# Swapping side chains on a minibinder for an acyl-CoA thioesterase

A tyrosine projects from a helix of the target, an acyl-CoA thioesterase from Pseudomonadota, close to the exposed edge of a β-sheet. A 64-residue minibinder meets it with a strand on one side and a helix on the other.

Target sequence: MAFSVNQKVLFRHCDPAGIVFYPRYYEMMNDCVEEFFDKTLGFPFNELHEVGGVPTAKIETKFCAPSRQGDLLEIVLRCLRLGNSSLSIRITARCGEELRFQSDSTLVFTDRSGRPQSWHAKVAQLLAKCVKEDC

Starting binder: DDYWTIRIEFHPDDDDDDDDDDDTDWKYAIITIEYHTGDKVKRKRYVVPLKNGENITYVLYSIQ

Co-folded model of the target and the binder:
């Protein structure tokens, strides 16, 4: 089962016309990734940042339809591919049946100097399981 | 259907093979935006220098 969170579109997400201003989607995606690391991997960012980081190397987002204040978005994160120091994911947001965006990204696990480092063994095992279940 | 895409690629440094700077300390981002209207595609591309470290929000605001 893929990881998911719900996000109500709030006033602060929107432009004066009540439509989500697109950088707010990236903030929602960041929150989703952080929650995934915490709840699925047992590796909350406050612990991860003691040993390094998980910066994004690349991201491509397709914006399919606008979202409006009051919409309830289901944000689903799927793990696509696991590398020694990297993770490729897909995040989709739907309001009911309608796809609002799809975003593919590659995260790199880095040490405190910013160099790629291997996933910790337990985290790698959980990620491998996620890739098998999500693909 | 009509849609649009943003692609952001973060790069450390093109010209620096001998530097101890092999890390993911990103130095610039390449942003490609495409607007798809029917069969037509309009494309914009930006190169954004970065100060220190990666920041998607900074990049997005810099091309507004």
């Amino acid at each position: 089962m893929a990881f998911s969170v719900n996000q109500k579109v709030l006033f602060r997400h929107c432009d004066p016309a009540g439509i989500v201003f697109y950088p707010r989607y990236y903030e929602m995606m960041n929150d989703c990734v952080e929650e995934f690391f915490d709840k699925t991997l047992g590796f909350p960012f406050n612990e991860l940042h003691e040993v390094g980081g998980v910066p994004t190397a690349k991201i491509e987002t397709k914006f399919c339809a606008p979202s409006r204040q009051g919409d309830l978005l289901e944000i689903v994160l799927r793990c696509l591919r696991l590398g020694n120091s990297s993770l490729s994911i897909r995040i989709t947001a739907r309001c009911g049946e309608e796809l609002r965006f799809q975003s593919d990204s590659t995260l790199v696990f880095t040490d405190r100097s910013g160099r790629p480092q291997s996933w910790h063994a337990k985290v790698a095992q959980l990620l491998a399981k996620c890739v098998k279940e999500d693909c | 259907d009509d849609y649009w895409t943003i692609r952001i690629e973060f790069h450390p440094d093109d010209d620096d093979d001998d530097d101890d700077d092999d890390d993911t300390d990103w130095k610039y981002a390449i942003i490609t935006i495409e607007y798809h209207t029917g069969d037509k595609v309009k494309r914009k591309r930006y190169v954004v220098p970065l100060k220190n470290g990666e920041n998607i929000t900074y990049v997005l605001y810099s091309i507004q």

That tyrosine is the target's Tyr22. The binder's first strand pairs with the target strand running from Ala57 to Phe63, its helix lies against target Tyr22 and Tyr26, and a loop reaches target Gly114.

Every structure and binding verdict here comes from computation, with no experiment behind it. A script chooses the swaps, and each variant is compared with the parent, the best design so far.

## Variant 1: D20E, E54I

Binder loop residues Asp20 and Glu54 have no lasting contact with the target. What happens when one lengthens and the other turns hydrophobic?

Prediction: The variant is a poorer predicted binder. Neither new residue engages the target. Binder Ile56 loses target Thr56, but the contacts don't reveal why.

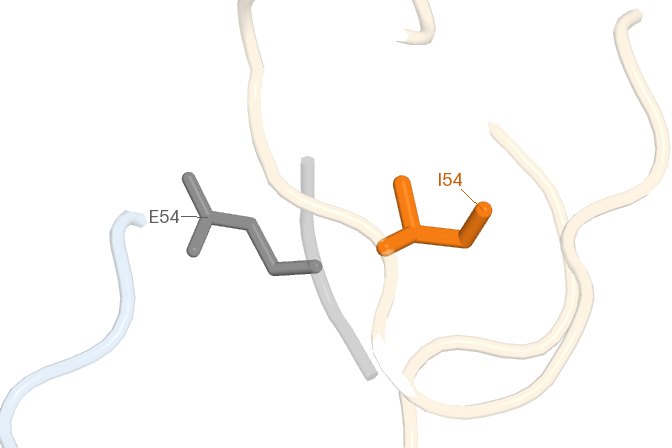
E54I, with the old binder laid onto the new pose: the old side chain is gray, the new one orange, and target residues, blue in other close-ups, are too distant to appear. Here and below, any dashes link polar atoms that lie close in one sampled model; only those that persist from model to model count as bonds in the text.

## Variant 2: W4M, I6V, D21Y, K40R

Binder Trp4 and Ile6 rest against target Tyr22 and Phe63, while Asp21 and Lys40 have no regular partner. How do two smaller strand residues fare alongside a new tyrosine and arginine?

Prediction: Predicted affinity rises, and this becomes the parent. Met4 and Val6 keep the same packing and backbone hydrogen bonds, and Tyr21 and Arg40 make no stable contact. The smaller residues may fit the aromatic patch more comfortably, though no swap is isolated.

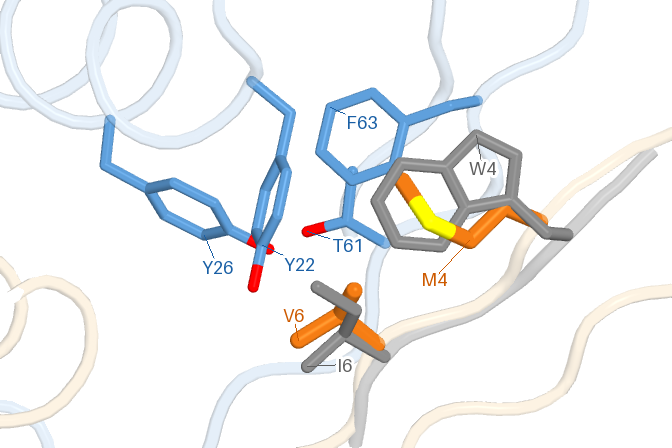
I6V and W4M beside target Tyr22, Tyr26, Thr61 and Phe63.

## Variant 3: I8V, S62A

Binder Ile8 touches target Ile59 and pairs with its backbone; Ser62 is outside the interface. Does trimming both matter?

Prediction: The modelled interaction is essentially unchanged, so the parent stays. Val8 keeps both contacts, suggesting that either β-branched residue serves.

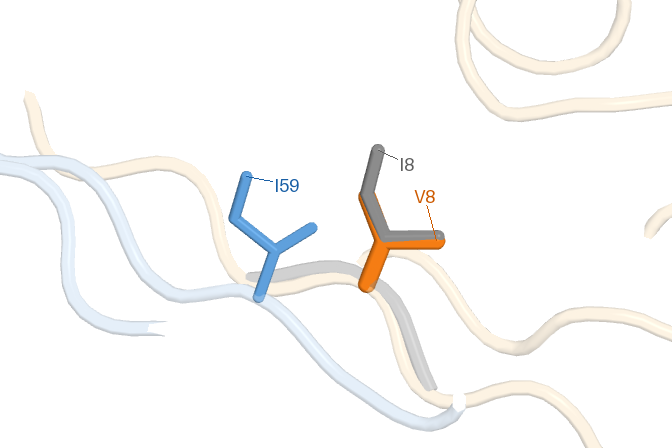
I8V next to target Ile59.

## Variant 4: I8V, E9S, D23A, T24S

Beside Ile8, binder Glu9 grazes target Ala57 and Lys58. In the binder's loop, Asp23 skims target Gly114 and Pro116, while Thr24 bonds to Gly114 and touches Val108 and Thr110. What if all four shrink?

Prediction: The modelled interaction gets stronger, and all four swaps carry forward. Ala23 and Ser24 both form backbone hydrogen bonds with target Gly114. Binder Tyr21 now reaches target Ser86, and binder Asp22 meets Arg115 and Pro116. A better-seated loop plausibly outweighs the loss of Thr24's packing.

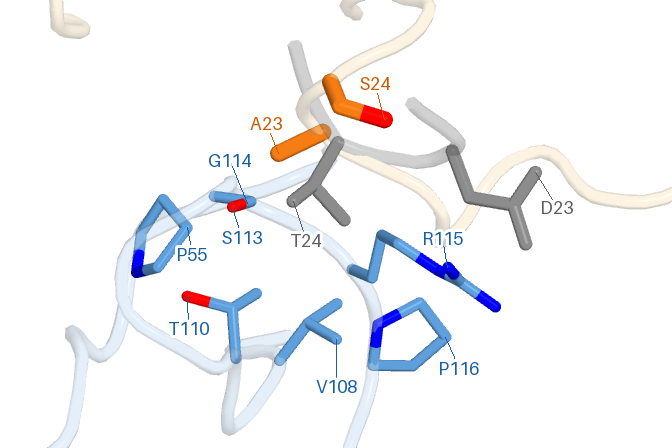
T24S and D23A near target Val108, Thr110, Gly114, Arg115 and Pro116.

## Variant 5: T5Q, D22T, S24N, Y61F

Binder Thr5 touches target Lys62, while Asp22 and Ser24 hold the target's Gly114 loop. Binder Tyr61 lies against target Phe21 and Pro23 and hydrogen-bonds to Glu27. What follows from three polar replacements and the removal of Tyr61's hydroxyl?

Prediction: Predicted affinity falls. Gln5 gains a hydrogen bond to target Glu60, but Phe61 cannot bond to Glu27, and Thr22 loses Pro116. Either loss could contribute.

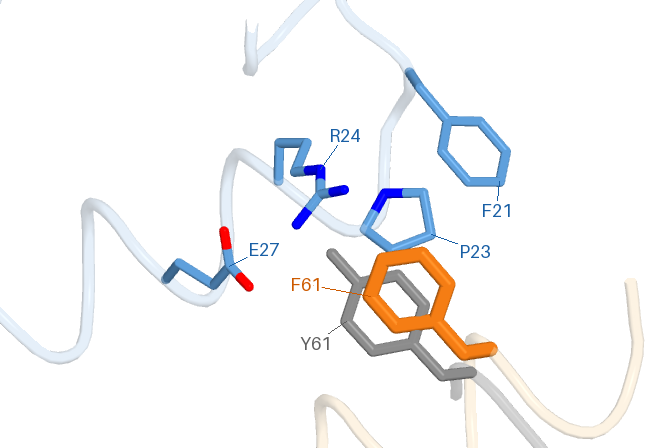
Y61F among target Phe21, Pro23, Arg24 and Glu27.

## Variant 6: S24A, T57Q, L60A, Y61V

On the binder's helix, Thr57 brushes target Tyr26, Glu27 and Asn30, Leu60 sits against Tyr22 and Tyr26, and Tyr61 covers Phe21 and Pro23. What if the first grows and the others shrink, along with Ser24 at target Gly114?

Prediction: This is a much poorer predicted binder. Ala24 keeps its backbone bond and Gln57 bonds to Asn30, but Val61 retains only Pro23. Ala60 still touches both tyrosines, though the two shortened helix residues probably bury less surface.

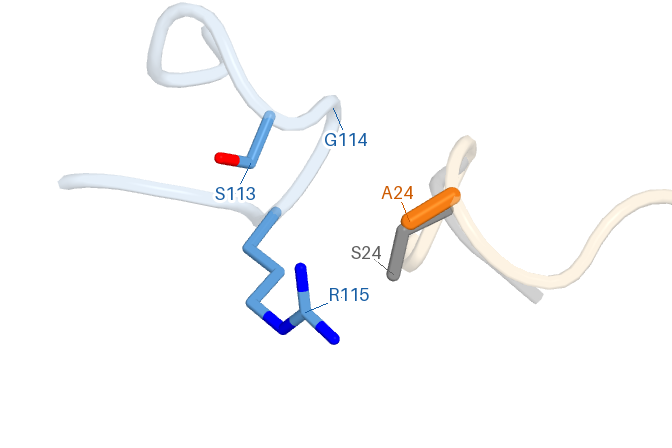
S24A beside target Ser113, Gly114 and Arg115.

## Variant 7: M4R, F10L, D22E, A23P

Binder Met4 contacts target Tyr22 and Phe63, Phe10 covers Ala57, and Asp22 and Ala23 line the target's Gly114 loop. How do arginine, leucine, glutamate and proline do in their places?

Prediction: The modelled interaction gets far weaker. Pro23 packs widely but, lacking an amide hydrogen, gives up the bond to Gly114. Arg4 loses target Tyr22, Leu10 its packing with Ala57, and Glu22 its contact with Arg115, so the damage may be shared.

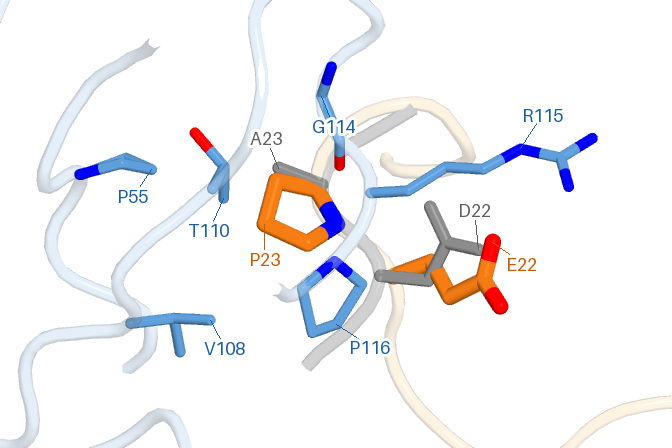
A23P and D22E with target Pro55, Val108, Thr110 and Gly114 through Pro116.

## Variant 8: D14P, I56V

Binder Asp14 is in a loop with no lasting target contact, whereas Ile56 nestles against target Tyr26, Thr56 and Ile59. What do a proline and one less carbon bring?

Prediction: The result is a better predicted binder and the new parent. Val56 keeps all three partners, and binder Asp19 gains a salt bridge to target Lys58. Pro14 makes no contact itself but may stiffen the loop in a helpful shape; its effect cannot be separated from Val56's.

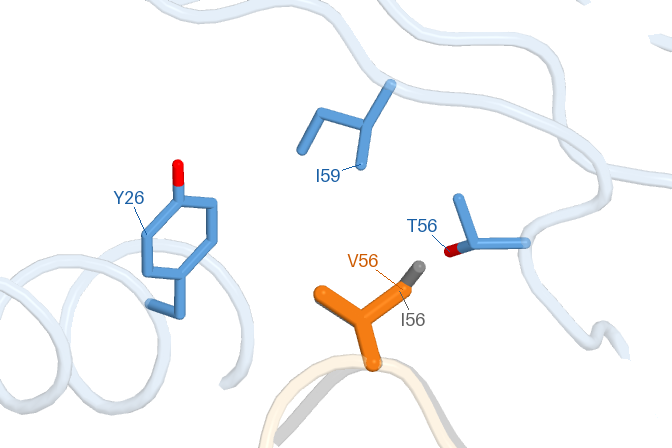
I56V against target Tyr26, Thr56 and Ile59.

## Variant 9: V6L, S9T, Y21F, T57V

Binder Val6 touches target Tyr22 and Phe63, Ser9 meets Lys58, and Thr57 hydrogen-bonds to Asn30. Binder Tyr21 now spans target Ala57, Ser86, Thr106 and Val108. What if each becomes a little more hydrophobic?

Prediction: Predicted affinity drops. Thr9 and the new Phe21 preserve their contacts, but Leu6 loses Phe63, and Val57 trades the Asn30 bond for packing with Tyr26 and Glu27. Those two are the likelier causes.

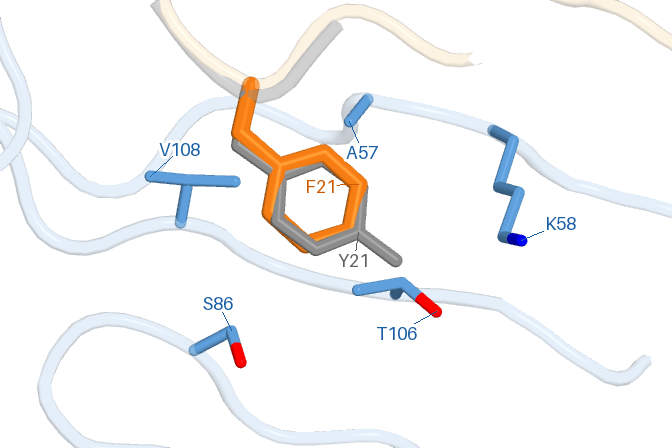
Y21F near target Ala57, Lys58, Ser86, Thr106 and Val108.

## Variant 10: R7F, Y21N, Y61D, Q64V

Binder Arg7 forms a salt bridge with target Glu60, and Tyr21 lies on the target's sheet. Binder Tyr61 hydrogen-bonds to target Arg24 and Glu27, and Gln64 to Tyr22. How does the interface respond to new chemistry at all four?

Prediction: The variant is a far poorer predicted binder. It cannot be placed reliably on the target, so its contacts are unknown. Removing several polar anchors together is a plausible cause.

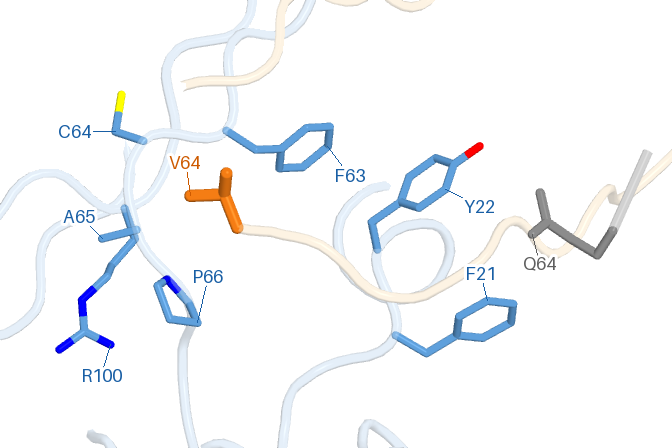
Q64V, with the variant laid onto the earlier design's pose, near target Phe21, Tyr22 and Phe63.

## Variant 11: D2E, M4F, T5S, L60F

Binder Met4 and Leu60 both contact target Tyr22, Thr5 touches Lys62, and Asp2 just reaches Cys64. What comes of two phenylalanines and two conservative swaps?

Prediction: Predicted affinity falls steeply. Phe4 keeps methionine's contacts, but Ser5 only grazes Lys62. Phe60 exchanges packing with Tyr22 for a backbone hydrogen bond, and binder Val6 and Val56 lose packing too, which suggests crowding.

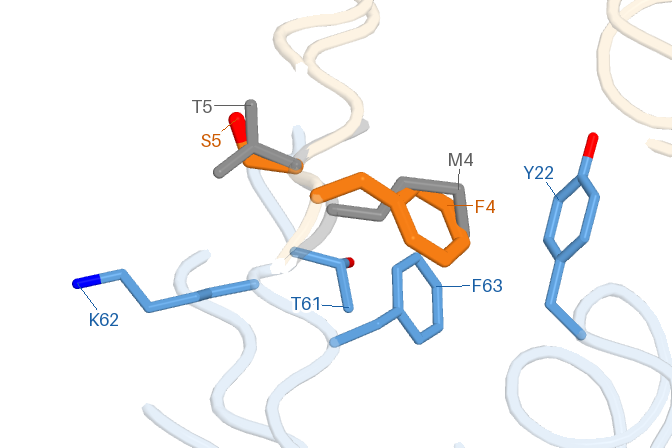
M4F and T5S beside target Tyr22, Thr61, Lys62 and Phe63.

## Variant 12: V8M, S9E, Y21Q, D22Y

Binder Val8 and Ser9 contact target Ile59 and Lys58, Tyr21 covers the sheet, and Asp22 meets Arg115 and Pro116. What if the strand residues lengthen and the loop's tyrosine moves along by one?

Prediction: The modelled interaction weakens greatly. Met8 keeps only its backbone bond, and the other three scarcely reach the target. The salt bridge from binder Asp19 to Lys58 also goes, so the cost is probably spread across strand and loop.

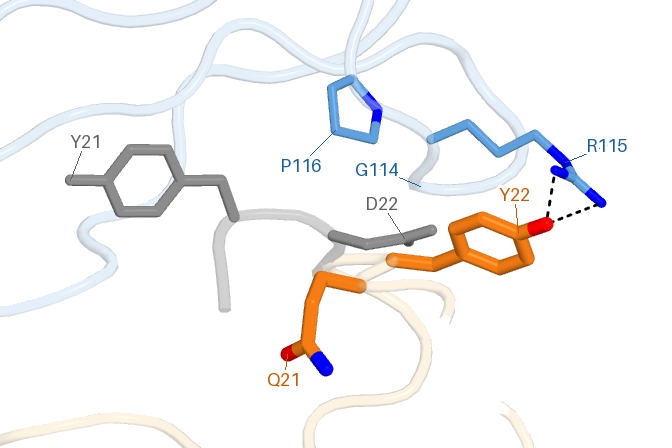
Y21Q and D22Y, with the old binder laid onto the new pose, near target Gly114, Arg115 and Pro116.

## Variant 13: V6K, V8I

Binder Val6 sits against target Tyr22 and Phe63, and Val8 against Ile59. How does lysine at the first combine with isoleucine at the second?

Prediction: A much poorer predicted binder results. Lys6 hydrogen-bonds to Tyr22 but loses Phe63, and binder Arg7 loses its salt bridge. Ile8 keeps its contacts and seemed interchangeable with valine earlier, so a charge in the aromatic patch is the likelier problem.

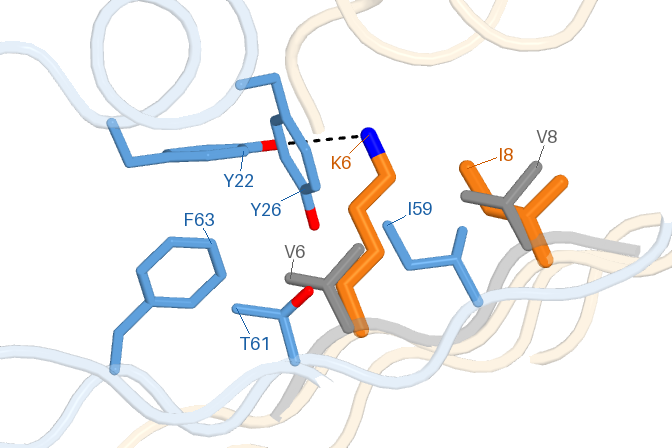
V6K and V8I with target Tyr22, Tyr26, Ile59, Thr61 and Phe63.

## Variant 14: V8M, D22L

Binder Val8 leans on target Ile59, and Asp22 on Arg115 and Pro116. What do methionine and leucine do here?

Prediction: The modelled interaction gets weaker. Met8 again bonds to Ile59's backbone without packing against it, and Leu22 loses Pro116. Position 8 seems to prefer β-branched residues, which generally suit strands.

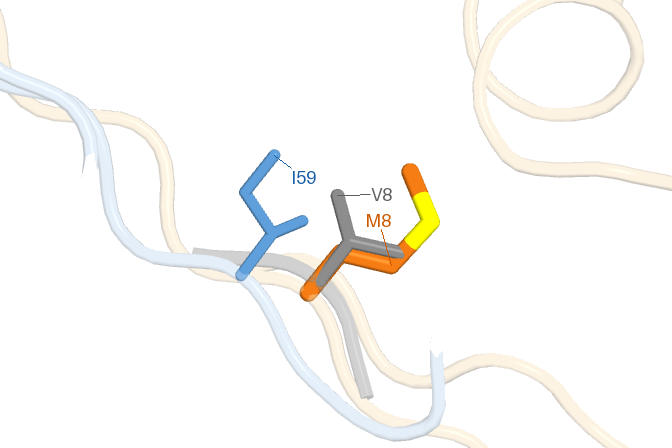
V8M next to target Ile59.

## Variant 15: M4V, V6T, S9P, Y21N

Binder Met4 and Val6 share target Tyr22 and Phe63, Ser9 touches Lys58, and Tyr21 rests on the sheet. What happens with valine, threonine, proline and asparagine?

Prediction: Predicted affinity falls sharply, and no dependable arrangement of the complex emerges. Proline may distort the pairing strand, but there are no contacts to test that idea against.

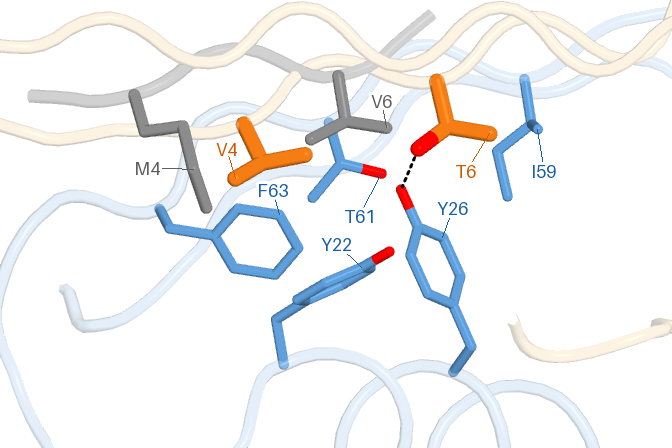
V6T and M4V near target Tyr22, Tyr26, Ile59, Thr61 and Phe63.

## Variant 16: L60R, Q64Y

Binder Leu60 contacts target Tyr22 and Tyr26, while Gln64 touches Phe21 and bonds to Tyr22. How do arginine and tyrosine compare?

Prediction: The modelled interaction becomes much weaker. Arg60 finds no lasting partner, and Tyr64 lies against Phe21 and Pro23 without the hydrogen bond. The target's two tyrosines appear to favor a nonpolar neighbor.

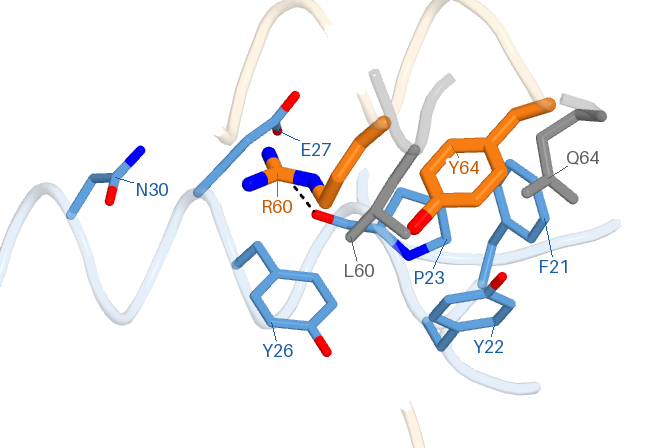
Q64Y and L60R with target Phe21, Tyr22, Pro23 and Tyr26.

## Variant 17: F10Y, S24V, I33Q, Y61R

Binder Phe10 and Ser24 pair with target Ala57 and Gly114, Ile33 skims Tyr22, and Tyr61 bonds to Arg24 and Glu27. What do tyrosine, valine, glutamine and arginine change?

Prediction: This variant is a far poorer predicted binder. Arg61 lands close to target Arg24, where like charges probably repel. Val24 packs more widely but loses its backbone bond, and Tyr10 loses its packing with Ala57, so repulsion may be only part of the cost.

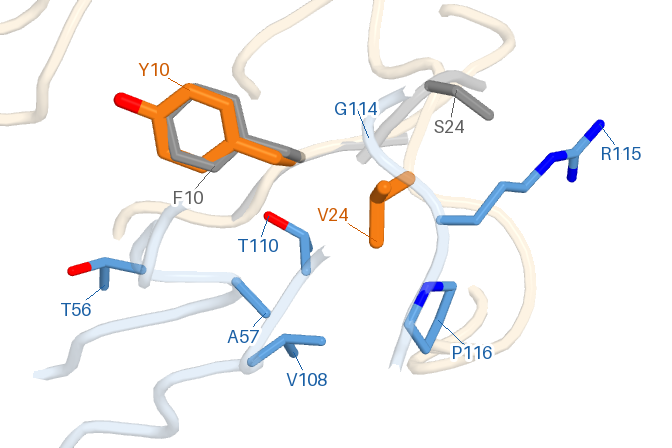
S24V and F10Y near target Ala57, Thr110, Gly114, Arg115 and Pro116.

## Variant 18: T5S, L60F

Binder Thr5 touches target Lys62, and Leu60 touches Tyr22 and Tyr26. How do these two swaps from variant 11 behave on their own?

Prediction: Predicted affinity again falls a long way, so this pair is enough. Ser5 makes only glancing contact, and Phe60 has just a backbone hydrogen bond to Tyr22. Binder Val6 and Tyr61 also lose packing, as if the ring pushes the helix out of place.

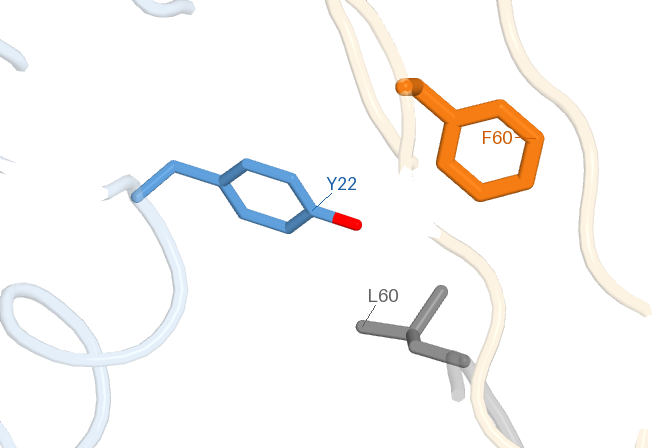
L60F beside target Tyr22, with the old binder laid onto the new pose.

## Variant 19: A23D, S24V, D25N, T57I

Binder Ala23 and Ser24 bond to target Gly114, Thr57 bonds to Asn30, and Asp25 has no regular partner. What if the first three grow and Asp25 loses its charge?

Prediction: The modelled interaction gets far weaker, and the binder's position is too uncertain to read contacts from. Larger residues may fit poorly at Gly114, and isoleucine has no hydroxyl to offer Asn30.

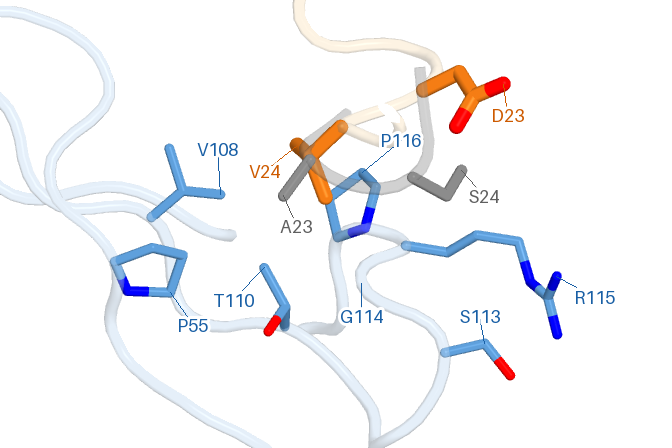
S24V and A23D, with the variant laid onto the earlier design's pose, near target Pro55, Val108, Thr110 and Ser113 through Pro116.

## The final design

Variant 8 is the best overall, a far better predicted binder than the start, with a confidently modelled interface. It carries W4M, I6V, D21Y and K40R from variant 2; I8V, E9S, D23A and T24S from variant 4; and its own D14P and I56V.

Final binder: DDYMTVRVSFHPDPDDDDDDYDASDWKYAIITIEYHTGDRVKRKRYVVPLKNGENVTYVLYSIQ

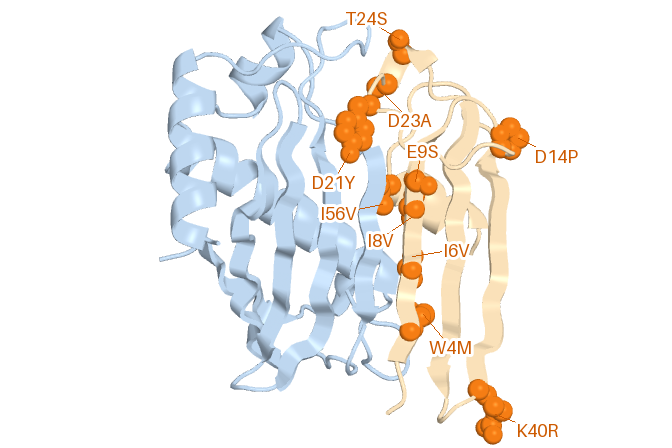
The final complex, with the target pale blue, the binder pale orange and side chains that differ from the start as orange spheres.

## What this target wants

The predictions favor a binder strand paired with target Ala57 to Phe63 through the backbones of positions 4, 6, 8 and 10. Moderate hydrophobic residues, Met4 and Val6, suit target Tyr22 and Phe63. Valine or isoleucine at 8 fits Ile59, Phe10 covers Ala57, and Arg7 complements Glu60.

In the binder's loop, they favor an aromatic ring at 21 over the target's sheet, aspartates at 19 and 22 near Lys58 and Arg115, and small residues at 23 and 24 whose backbones can bond to Gly114. Along the binder's helix and tail, Val56 and Leu60 supply compact packing, while Thr57, Tyr61 and Gln64 hydrogen-bond to the target's helix.

Most swaps come in groups, so the warnings are inferences. The predictions argue against charge at binder position 6, anything much larger or smaller than leucine at 60, arginine facing target Arg24, and proline in the pairing strand or at 23. Wider packing that costs a backbone bond to target Gly114 appears only in poorer predicted binders.